The surface this antibody covers is a mostly helical patch, edged by loops, on a co-chaperone DjlA N-terminal domain-containing protein from Burkholderiales.

Here is the target: MRSYPANSPQAAARIVALTVVADGDIGDAETQWLDRLAVHEQLGLARHELHALLDIFCEDLLSSGQLKWADACPVDERTLAELMGEIQDPALRRKLLRLCVELAEVDARVDEGESIVLVAAVEHWGLHHEMFRPSSRN

And here is the starting antibody Fv: VH: EVQLVQSGAEVKKPGASVKVSCKASGYTLTDYRMHWVRQAPGQGLEWIGGIYPGDGETIYRRKFQGRVTMTADTSTSTVYMELSSLRSEDTAVYYCARSRRVQFDYWGQGTLVTVSS VL: DVQVTQSPSSLSASVGDRVTITCRSSQSPTQLNGIDSFSWYLHKPGKAPQLLIYEASNRASGVPDRFSGSGSGTDFTLTISSLQPEDFATYYCMQYNNGQYTFGQGTKVEIK

Predicted complex (target, then binder):
């Protein structure tokens, strides 16, 4: 799996991608939700840069054989730990968790991916999503 | 609009090297992988390899491993393919092609490389 | 290594004919997500190849609806429902599998 600098917009984009990926793919519907929520702006990316990162992530899943491991989880445990570990800044971790919760509320089809990221946030970041619900905690 | 414009035809002797360029416009070079595909006279299309210009990662067809080098210059939006130890069998039209996911959606015009004694 | 066998190697047809080209792969291009990483290209002498079909059955932008792709598993088909003068060309299928891209040997479609 490709690596990016710690706390980079590119590393953060992959946490978002993991939240919306279904069976190793990110479709037009998921891309439109990301656009409507201006996720690229929140990550400090141009819209085309976020879309390119999503495309490259899907290609990397195909090339790394990740799609052979789990129908319910698009990445193996080692890869998940690597992706989560690229985000080290506590403020960025909280921002991403809030964003992932918001994305989960928009589309039921991403529940499996969202569940994996929310569980991973507890395990790797020590953050529970109930503490950061954006609509209730503002 | 996306365009891929390749360098001009080359005539080389056996044992030499050739370097073909592919200049991309209409998109950001680091957004997609770039591939090279060739067609020898009377033959079909043959994939040679690819590069991701964002970090320089390359993947080559095993047949060409050790003879091909792909590089990218993001400041000029250009990808290069260098093929060394040329043989007459390397006479072909060489195309660059952009991939999205795993299909080649835009192609260069082709560069004829002729290897003759 | 993946091998892709395309048939026929050539065919002669008239304008208006229905044309069918097949590719058979030694290994399935179907990913775990159910997507077939299989595409079709058109190539005319002196021109760049052109993407026609991706993911086995999706037409690329600007491709007329007389072109259709179908198939699953290891067998894939390109159909031209009513051949036009501009369709006389060589057609190639291509499969992606495990980091490698493999073309079929091509099918030349000629005027009868």
């Amino acid at each position: 799996m490709r690596s990016y600098p710690a706390n980079s917009p590119q590393a953060a984009a992959r946490i978002v991608a993991l939240t919306v990926v279904a069976d190793g793919d990110i479709g037009d519907a998921e891309t439109q939700w990301l656009d409507r929520l201006a996720v690229h702006e929140q990550l400090g990316l141009a819209r085309h840069e976020l879309h390119a990162l999503l495309d490259i992530f899907c290609e990397d899943l195909l090339s790394s054989g990740q799609l052979k491991w789990a129908d319910a989880c698009p990445v193996d445990e080692r890869t998940l730990a690597e992706l989560m570990g690229e985000i080290q800044d506590p403020a960025l971790r909280r921002k991403l968790l809030r964003l992932c919760v918001e994305l989960a509320e928009v589309d039921a089809r991403v529940d499996e991916g969202e569940s994996i990221v929310l569980v991973a946030a507890v395990e790797h970041w020590g953050l529970h999503h109930e503490m950061f619900r954006p609509s209730s905690r503002n | 609009e996306v365009q891929l414009v390749q360098s001009g035809a080359e005539v080389k002797k056996p044992g030499a090297s050739v370097k073909v360029s592919c200049k991309a416009s209409g998109y950001t070079l680091t957004d997609y992988r770039m591939h090279w595909v060739r067609q020898a006279p009377g033959q079909g299309l043959e994939w040679i390899g690819g590069i991701y210009p964002g970090d320089g990662e390359t993947i080559y067809r095993r047949k060409f491993q050790g003879r091909v080098t792909m590089t990218a210059d993001t400041s000029t939006s250009t990808v290069y393919m260098e093929l060394s130890s040329l043989r007459s069998e390397d006479t072909a039209v060489y195309y660059c092609a952009r991939s999205r996911r795993v299909q080649f959606d835009y192609w260069g015009q082709g560069t004829l490389v002729t290897v003759s004694s | 290594d993946v091998q892709v066998t395309q048939s026929p190697s050539s065919l002669s047809a008239s304008v208006g004919d229905r044309v069918t080209i097949t590719c058979r792969s030694s290994q399935s291009p179907t990913q775990l997500n159910g997507i077939d990483s299989f595409s079709w290209y058109l190539h005319k002498p002196g021109k760049a190849p052109q993407l026609l079909i991706y993911e086995a059955s999706n037409r690329a932008s600007g491709v007329p609806d007389r072109f259709s792709g179908s198939g699953s598993g290891t067998d894939f088909t390109l159909t031209i429902s009513s051949l036009q003068p501009e369709d006389f060309a060589t057609y190639y299928c291509m499969q992606y599998n495990n980091g490698q891209y493999t073309f079929g040997q091509g099918t030349k479609v000629e005027i009868k």

Numbering runs sequentially along each chain. Every structure and outcome here is computed, and no affinity is measured. Each mutant is compared with the parent sequence, meaning the best design so far.

We begin with heavy-chain D31Y and R101Y. D31 touches target H48 and A52, while R101 forms salt bridges with target D25 and D55. The predicted effect is unfavorable for binding, and the antibody cannot be placed reliably. Losing the arginine's charge pairs is a plausible cause, though either mutation could contribute.

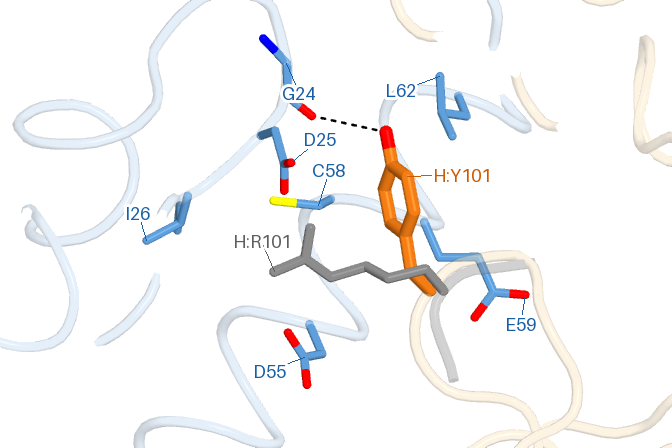
Heavy-chain R101Y is shown near target D25, D55 and E59, with the old side chain gray, the new one orange and target residues blue. The close-ups each come from a single predicted structure, whose polar contacts are dashed; only those that persist from model to model count as bonds in the text.

Next come light-chain N58K and G99N, at positions with no steady target contact. In the model, the pair seems favorable to binding, so it joins the parent sequence. N99 hydrogen-bonds to the backbone of target S63, while K58 finds no lasting partner. Elsewhere, heavy-chain Y32 gains a hydrogen bond to target D55, and light-chain Y96 loses one to target S63. The asparagine may explain the gain, but it is not tested alone.

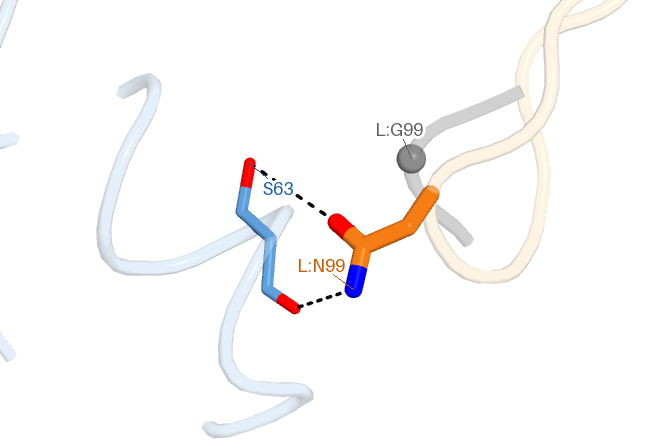
Light-chain G99N is shown beside target S63.

Now take heavy-chain Y32V and D55K. Y32 rests against target A52 and D55, and the antibody's own D55 pairs with target R2. If both are introduced, binding is predicted to weaken sharply. No dependable pose emerges. Valine cannot supply tyrosine's hydrogen bond, and lysine probably repels target R2.

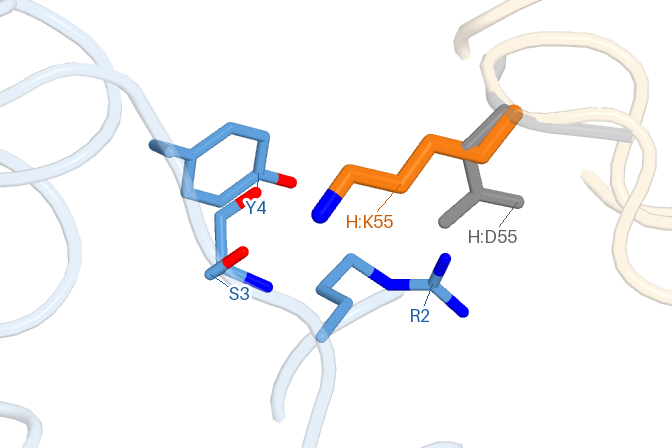
Heavy-chain D55K is overlaid on the parent's pose near target R2, S3 and Y4.

Light-chain S37W and Y96L change two residues that only graze target L62, with Y96 also brushing target S63. The computed effect is strongly unfavorable, leaving the binding orientation uncertain. Such faint contacts hardly explain the drop, though tryptophan may crowd the site, or the tyrosine may support neighboring loops.

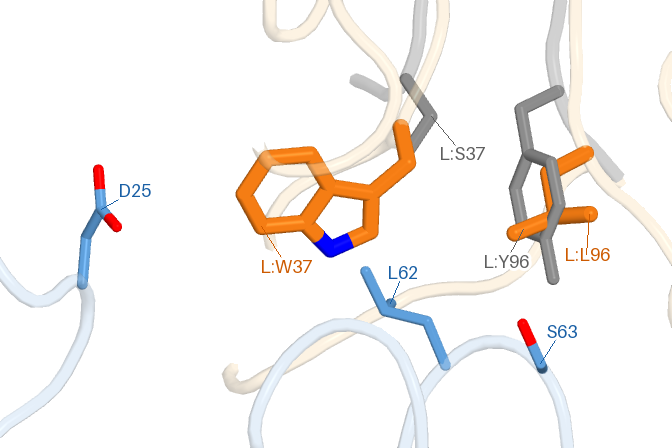
Light-chain S37W and Y96L appear with target D25, L62 and S63.

Heavy-chain V102R replaces a valine lying against target L62. Placed in the parent sequence, it seems highly unfavorable to predicted binding. The model finds no convincing arrangement, presumably because a long, charged side chain fits poorly where a compact, nonpolar one meets leucine.

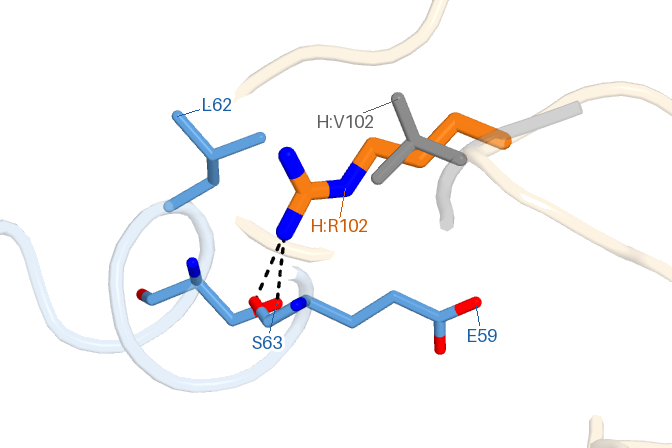
Heavy-chain V102R appears with target E59, L62 and S63.

Heavy-chain D31L changes an aspartate that sits against target A52. If we introduce it, binding is expected to improve, and we carry it forward. Leucine keeps that contact, while heavy-chain R33 gains packing against target I56, and light-chain L32 and Y96 gain hydrogen bonds to target W69 and S63, respectively. Removing a charge beside a nonpolar alanine may be what helps.

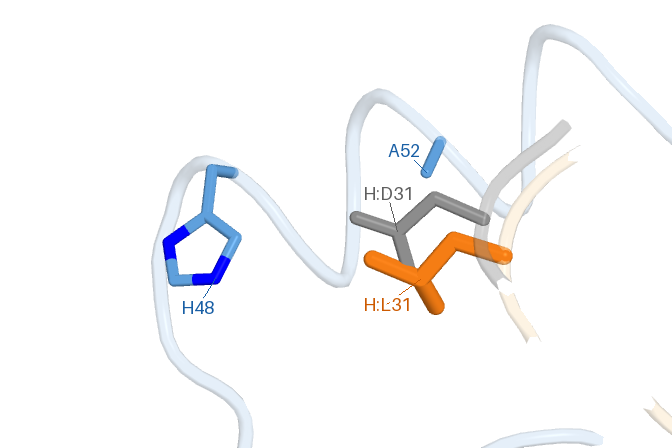
Heavy-chain D31L is shown beside target H48 and A52.

Consider heavy-chain R33G with light-chain N33S. The arginine forms salt bridges with target E59 and D60, and the asparagine hydrogen-bonds to the backbone of target G24. The predicted effect is strongly unfavorable, with no trustworthy pose. Glycine cannot replace those salt bridges, which likely matters, although serine may add to the loss.

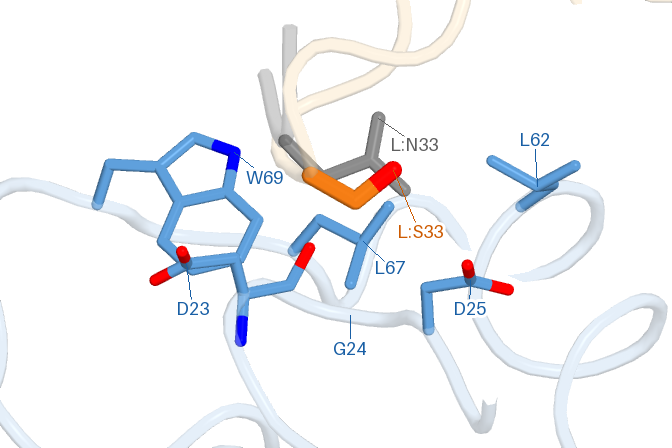
Light-chain N33S is overlaid on the parent's pose near target G24, L67 and W69.

Now we pair heavy-chain Y52D with light-chain T30A. The tyrosine lies against target R2 and I56, and the threonine has no consistent contact. Together they seem favorable to modelled binding, and both enter the parent sequence. A30 just brushes target L62. D52 forms a salt bridge with target R2, taking over from heavy-chain D55 and E57. The backbones of heavy-chain R101 and V102 gain hydrogen bonds to target E59, though R101 lets go of target D25. A better-placed negative charge is a reasonable explanation, but the two mutations are not separated.

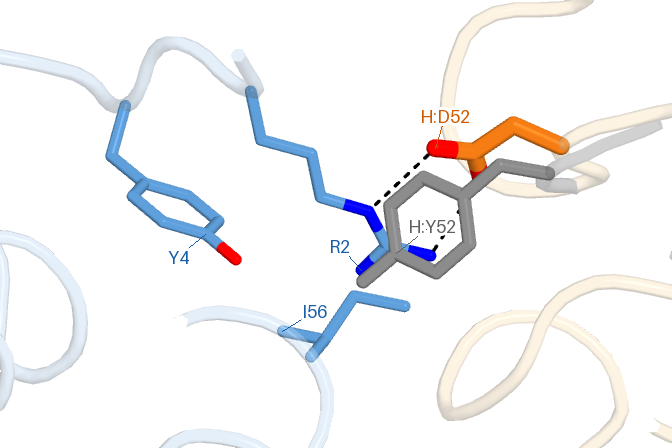
Heavy-chain Y52D appears with target R2, Y4 and I56.

Heavy-chain R33L and V102L alter the arginine bridging target E59 and D60 and the valine touching target E59 and L62. If both go in, predicted binding falls steeply. The complex has no settled geometry. Leucine cannot pair with acids, and at position 102 its extra bulk may also interfere.

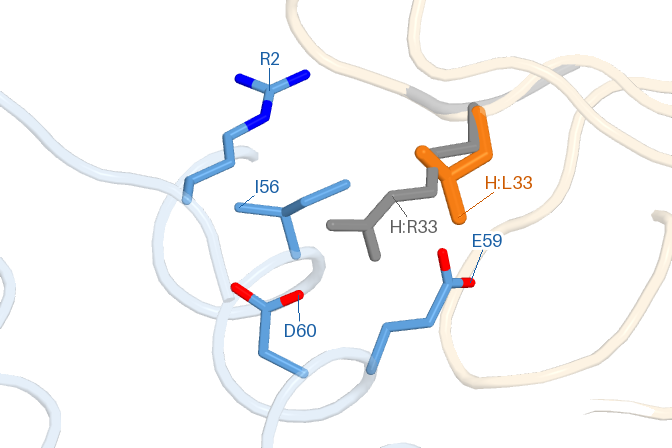
Heavy-chain R33L is overlaid on the parent's pose near target I56, E59 and D60.

Heavy-chain L31V shortens the residue resting on target A52. The computed effect is unfavorable for binding. Valine only skims target R2, A52 and I56, so perhaps a side chain branched so near the backbone sits awkwardly here.

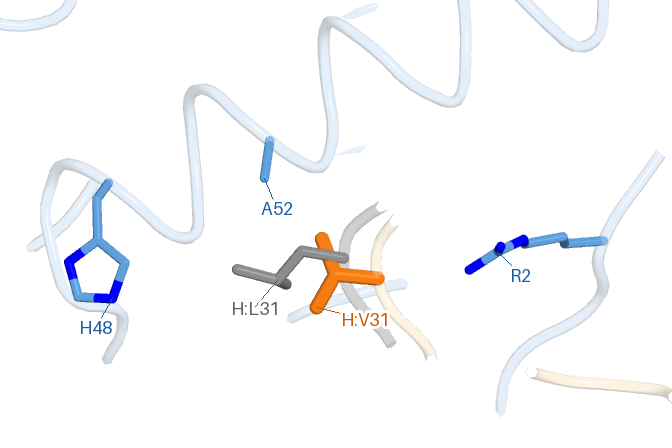
Heavy-chain L31V is shown with target R2, H48 and A52.

Next are heavy-chain R100H and light-chain L32V. R100 forms a salt bridge with target D55, and L32 nestles among target V21, C58, L61 and L62. In the model, this mutant seems very unfavorable to binding. Histidine offers target D55 a hydrogen bond in place of the salt bridge, and valine touches only target D25 and L62. Weaker charge pairing and poorer hydrophobic packing could both contribute.

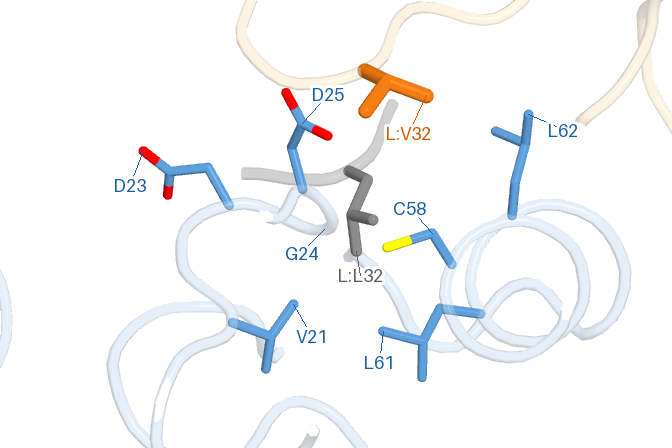
Light-chain L32V appears among target V21, C58, L61 and L62.

Light-chain A30K and N33P replace an alanine grazing target L62 and an asparagine that hydrogen-bonds to the backbone of target V21 and G24. If they are introduced, binding is expected to weaken. Lysine reaches the backbone of target S64, and proline still touches target G24 and W69. But proline cannot donate hydrogen bonds, and that loss may outweigh the new contact.

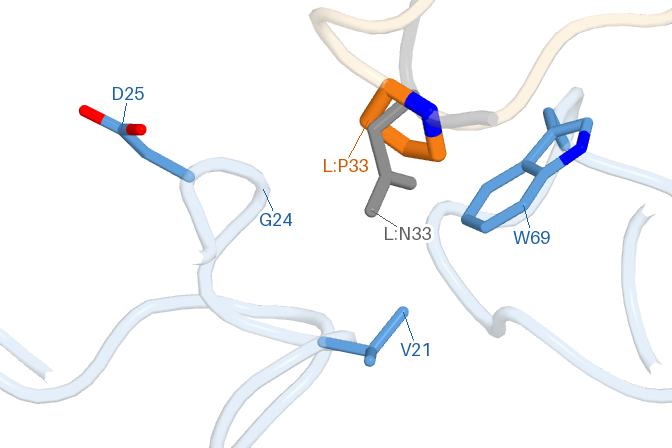
Light-chain N33P is shown with target V21, G24, D25 and W69.

Heavy-chain R33W, on its own, replaces the arginine that touches target I56 and pairs with target E59 and D60. The predicted effect is strongly unfavorable. Tryptophan leans on target E59, but both salt bridges vanish, suggesting that bulk cannot substitute for charge.

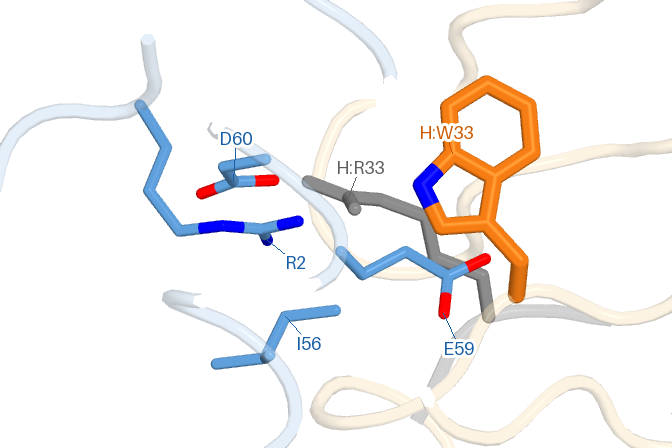
Heavy-chain R33W appears with target R2, I56, E59 and D60.

Heavy-chain R33G changes that same partner of target E59 and D60, this time with the light chain untouched. It seems deeply unfavorable to computed binding, and no reliable placement is found. So this mutation suffices for a large loss, probably by leaving the two acids without their positive charge.

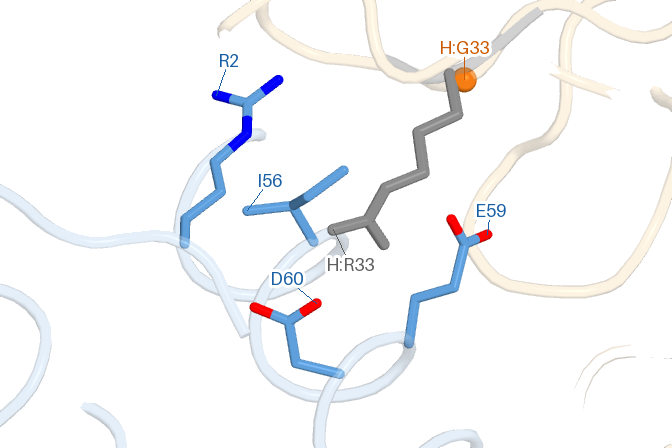
Heavy-chain R33G is overlaid on the parent's pose near target I56, E59 and D60.

Heavy-chain R33L and S99D change two partners of target E59, the salt-bridging arginine and a hydrogen-bonding serine. If we make both, binding is predicted to weaken greatly. The pose is unresolved, plausibly because we remove a positive charge and add a negative one beside an acid.

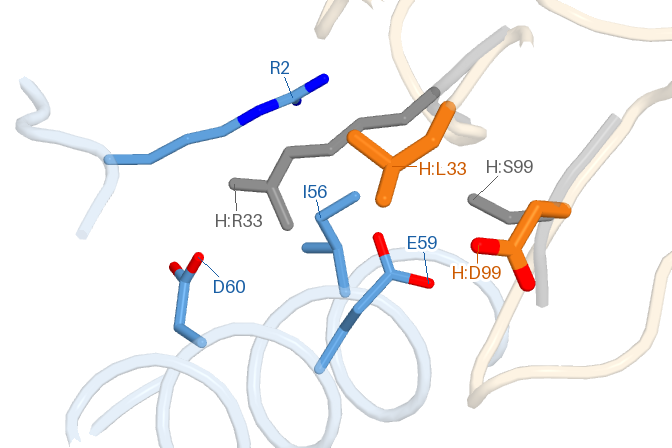
Heavy-chain R33L and S99D are overlaid on the parent's pose near target E59 and D60.

Heavy-chain L31S puts a serine in place of the leucine touching target A52. The predicted effect is about neutral for binding, and the parent sequence keeps its leucine. Serine only brushes target A52 and I56, while hydrogen bonds shift around target L62 and S63. Hydrophobic bulk therefore seems optional here, and being uncharged without valine's early branch may matter more.

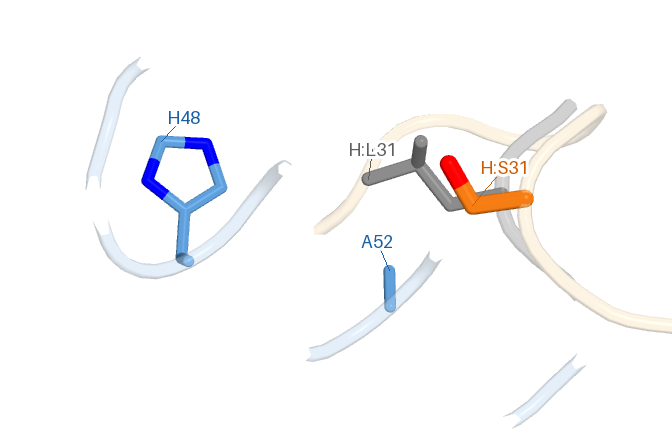
Heavy-chain L31S is shown beside target H48 and A52.

Now take heavy-chain R33V with light-chain E55H. R33 pairs with target E59 and D60, while E55 sits near the similarly charged target D25. In the model, the pair seems strongly unfavorable to binding and yields no credible pose. Any relief from repulsion is probably outweighed by the missing salt bridges.

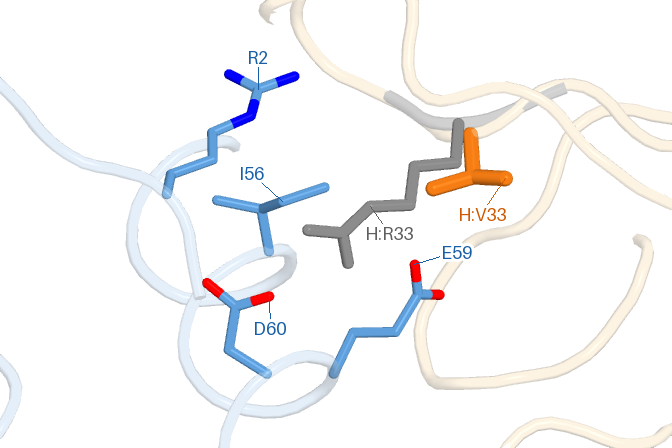
Heavy-chain R33V is overlaid on the parent's pose near target I56, E59 and D60.

The best design overall carries heavy-chain D31L and Y52D with light-chain T30A, N58K and G99N. It is predicted to bind far better than the starting antibody, and its interface is modelled with confidence.

Here is its sequence: VH: EVQLVQSGAEVKKPGASVKVSCKASGYTLTLYRMHWVRQAPGQGLEWIGGIDPGDGETIYRRKFQGRVTMTADTSTSTVYMELSSLRSEDTAVYYCARSRRVQFDYWGQGTLVTVSS VL: DVQVTQSPSSLSASVGDRVTITCRSSQSPAQLNGIDSFSWYLHKPGKAPQLLIYEASKRASGVPDRFSGSGSGTDFTLTISSLQPEDFATYYCMQYNNNQYTFGQGTKVEIK

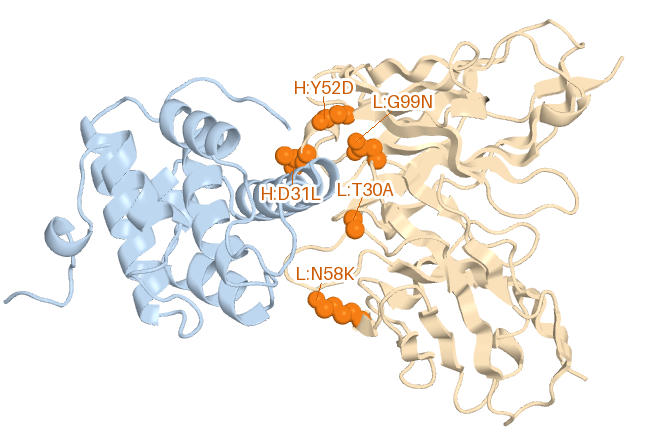
The whole final complex shows the target in pale blue and the antibody in pale orange, with side chains that differ from the start as orange spheres.

So what does this target want from a binder? Above all, the predictions favor positive charge facing its acidic helix. The clearest case is arginine at heavy-chain 33, paired with target E59 and D60, since every mutant that replaces it fares far worse. Heavy-chain R100 and R101 pair with target D55 and also look worth keeping, though each is changed only alongside another residue. Heavy-chain Y32 and S99 add hydrogen bonds to the same helix.

Around target L62, the predictions favor closely fitting nonpolar side chains, with valine at heavy-chain 102 and leucine at light-chain 32. Nearby, they favor hydrogen-bonding groups, with light-chain N33 reaching the backbone of target V21 and G24, and light-chain Y96 and N99 meeting target S63. At the edges, they favor leucine or serine at heavy-chain 31 and, on the evidence of paired mutations, complementary charges. In the final model, heavy-chain D52 pairs with target R2, and light-chain K58 with target D25.

The predictions argue against giving up heavy-chain R33, putting arginine at heavy-chain 102, or putting valine at heavy-chain 31. More tentatively, they discourage adding a positive charge beside target R2, a negative one beside target E59, or extra bulk at light-chain 37.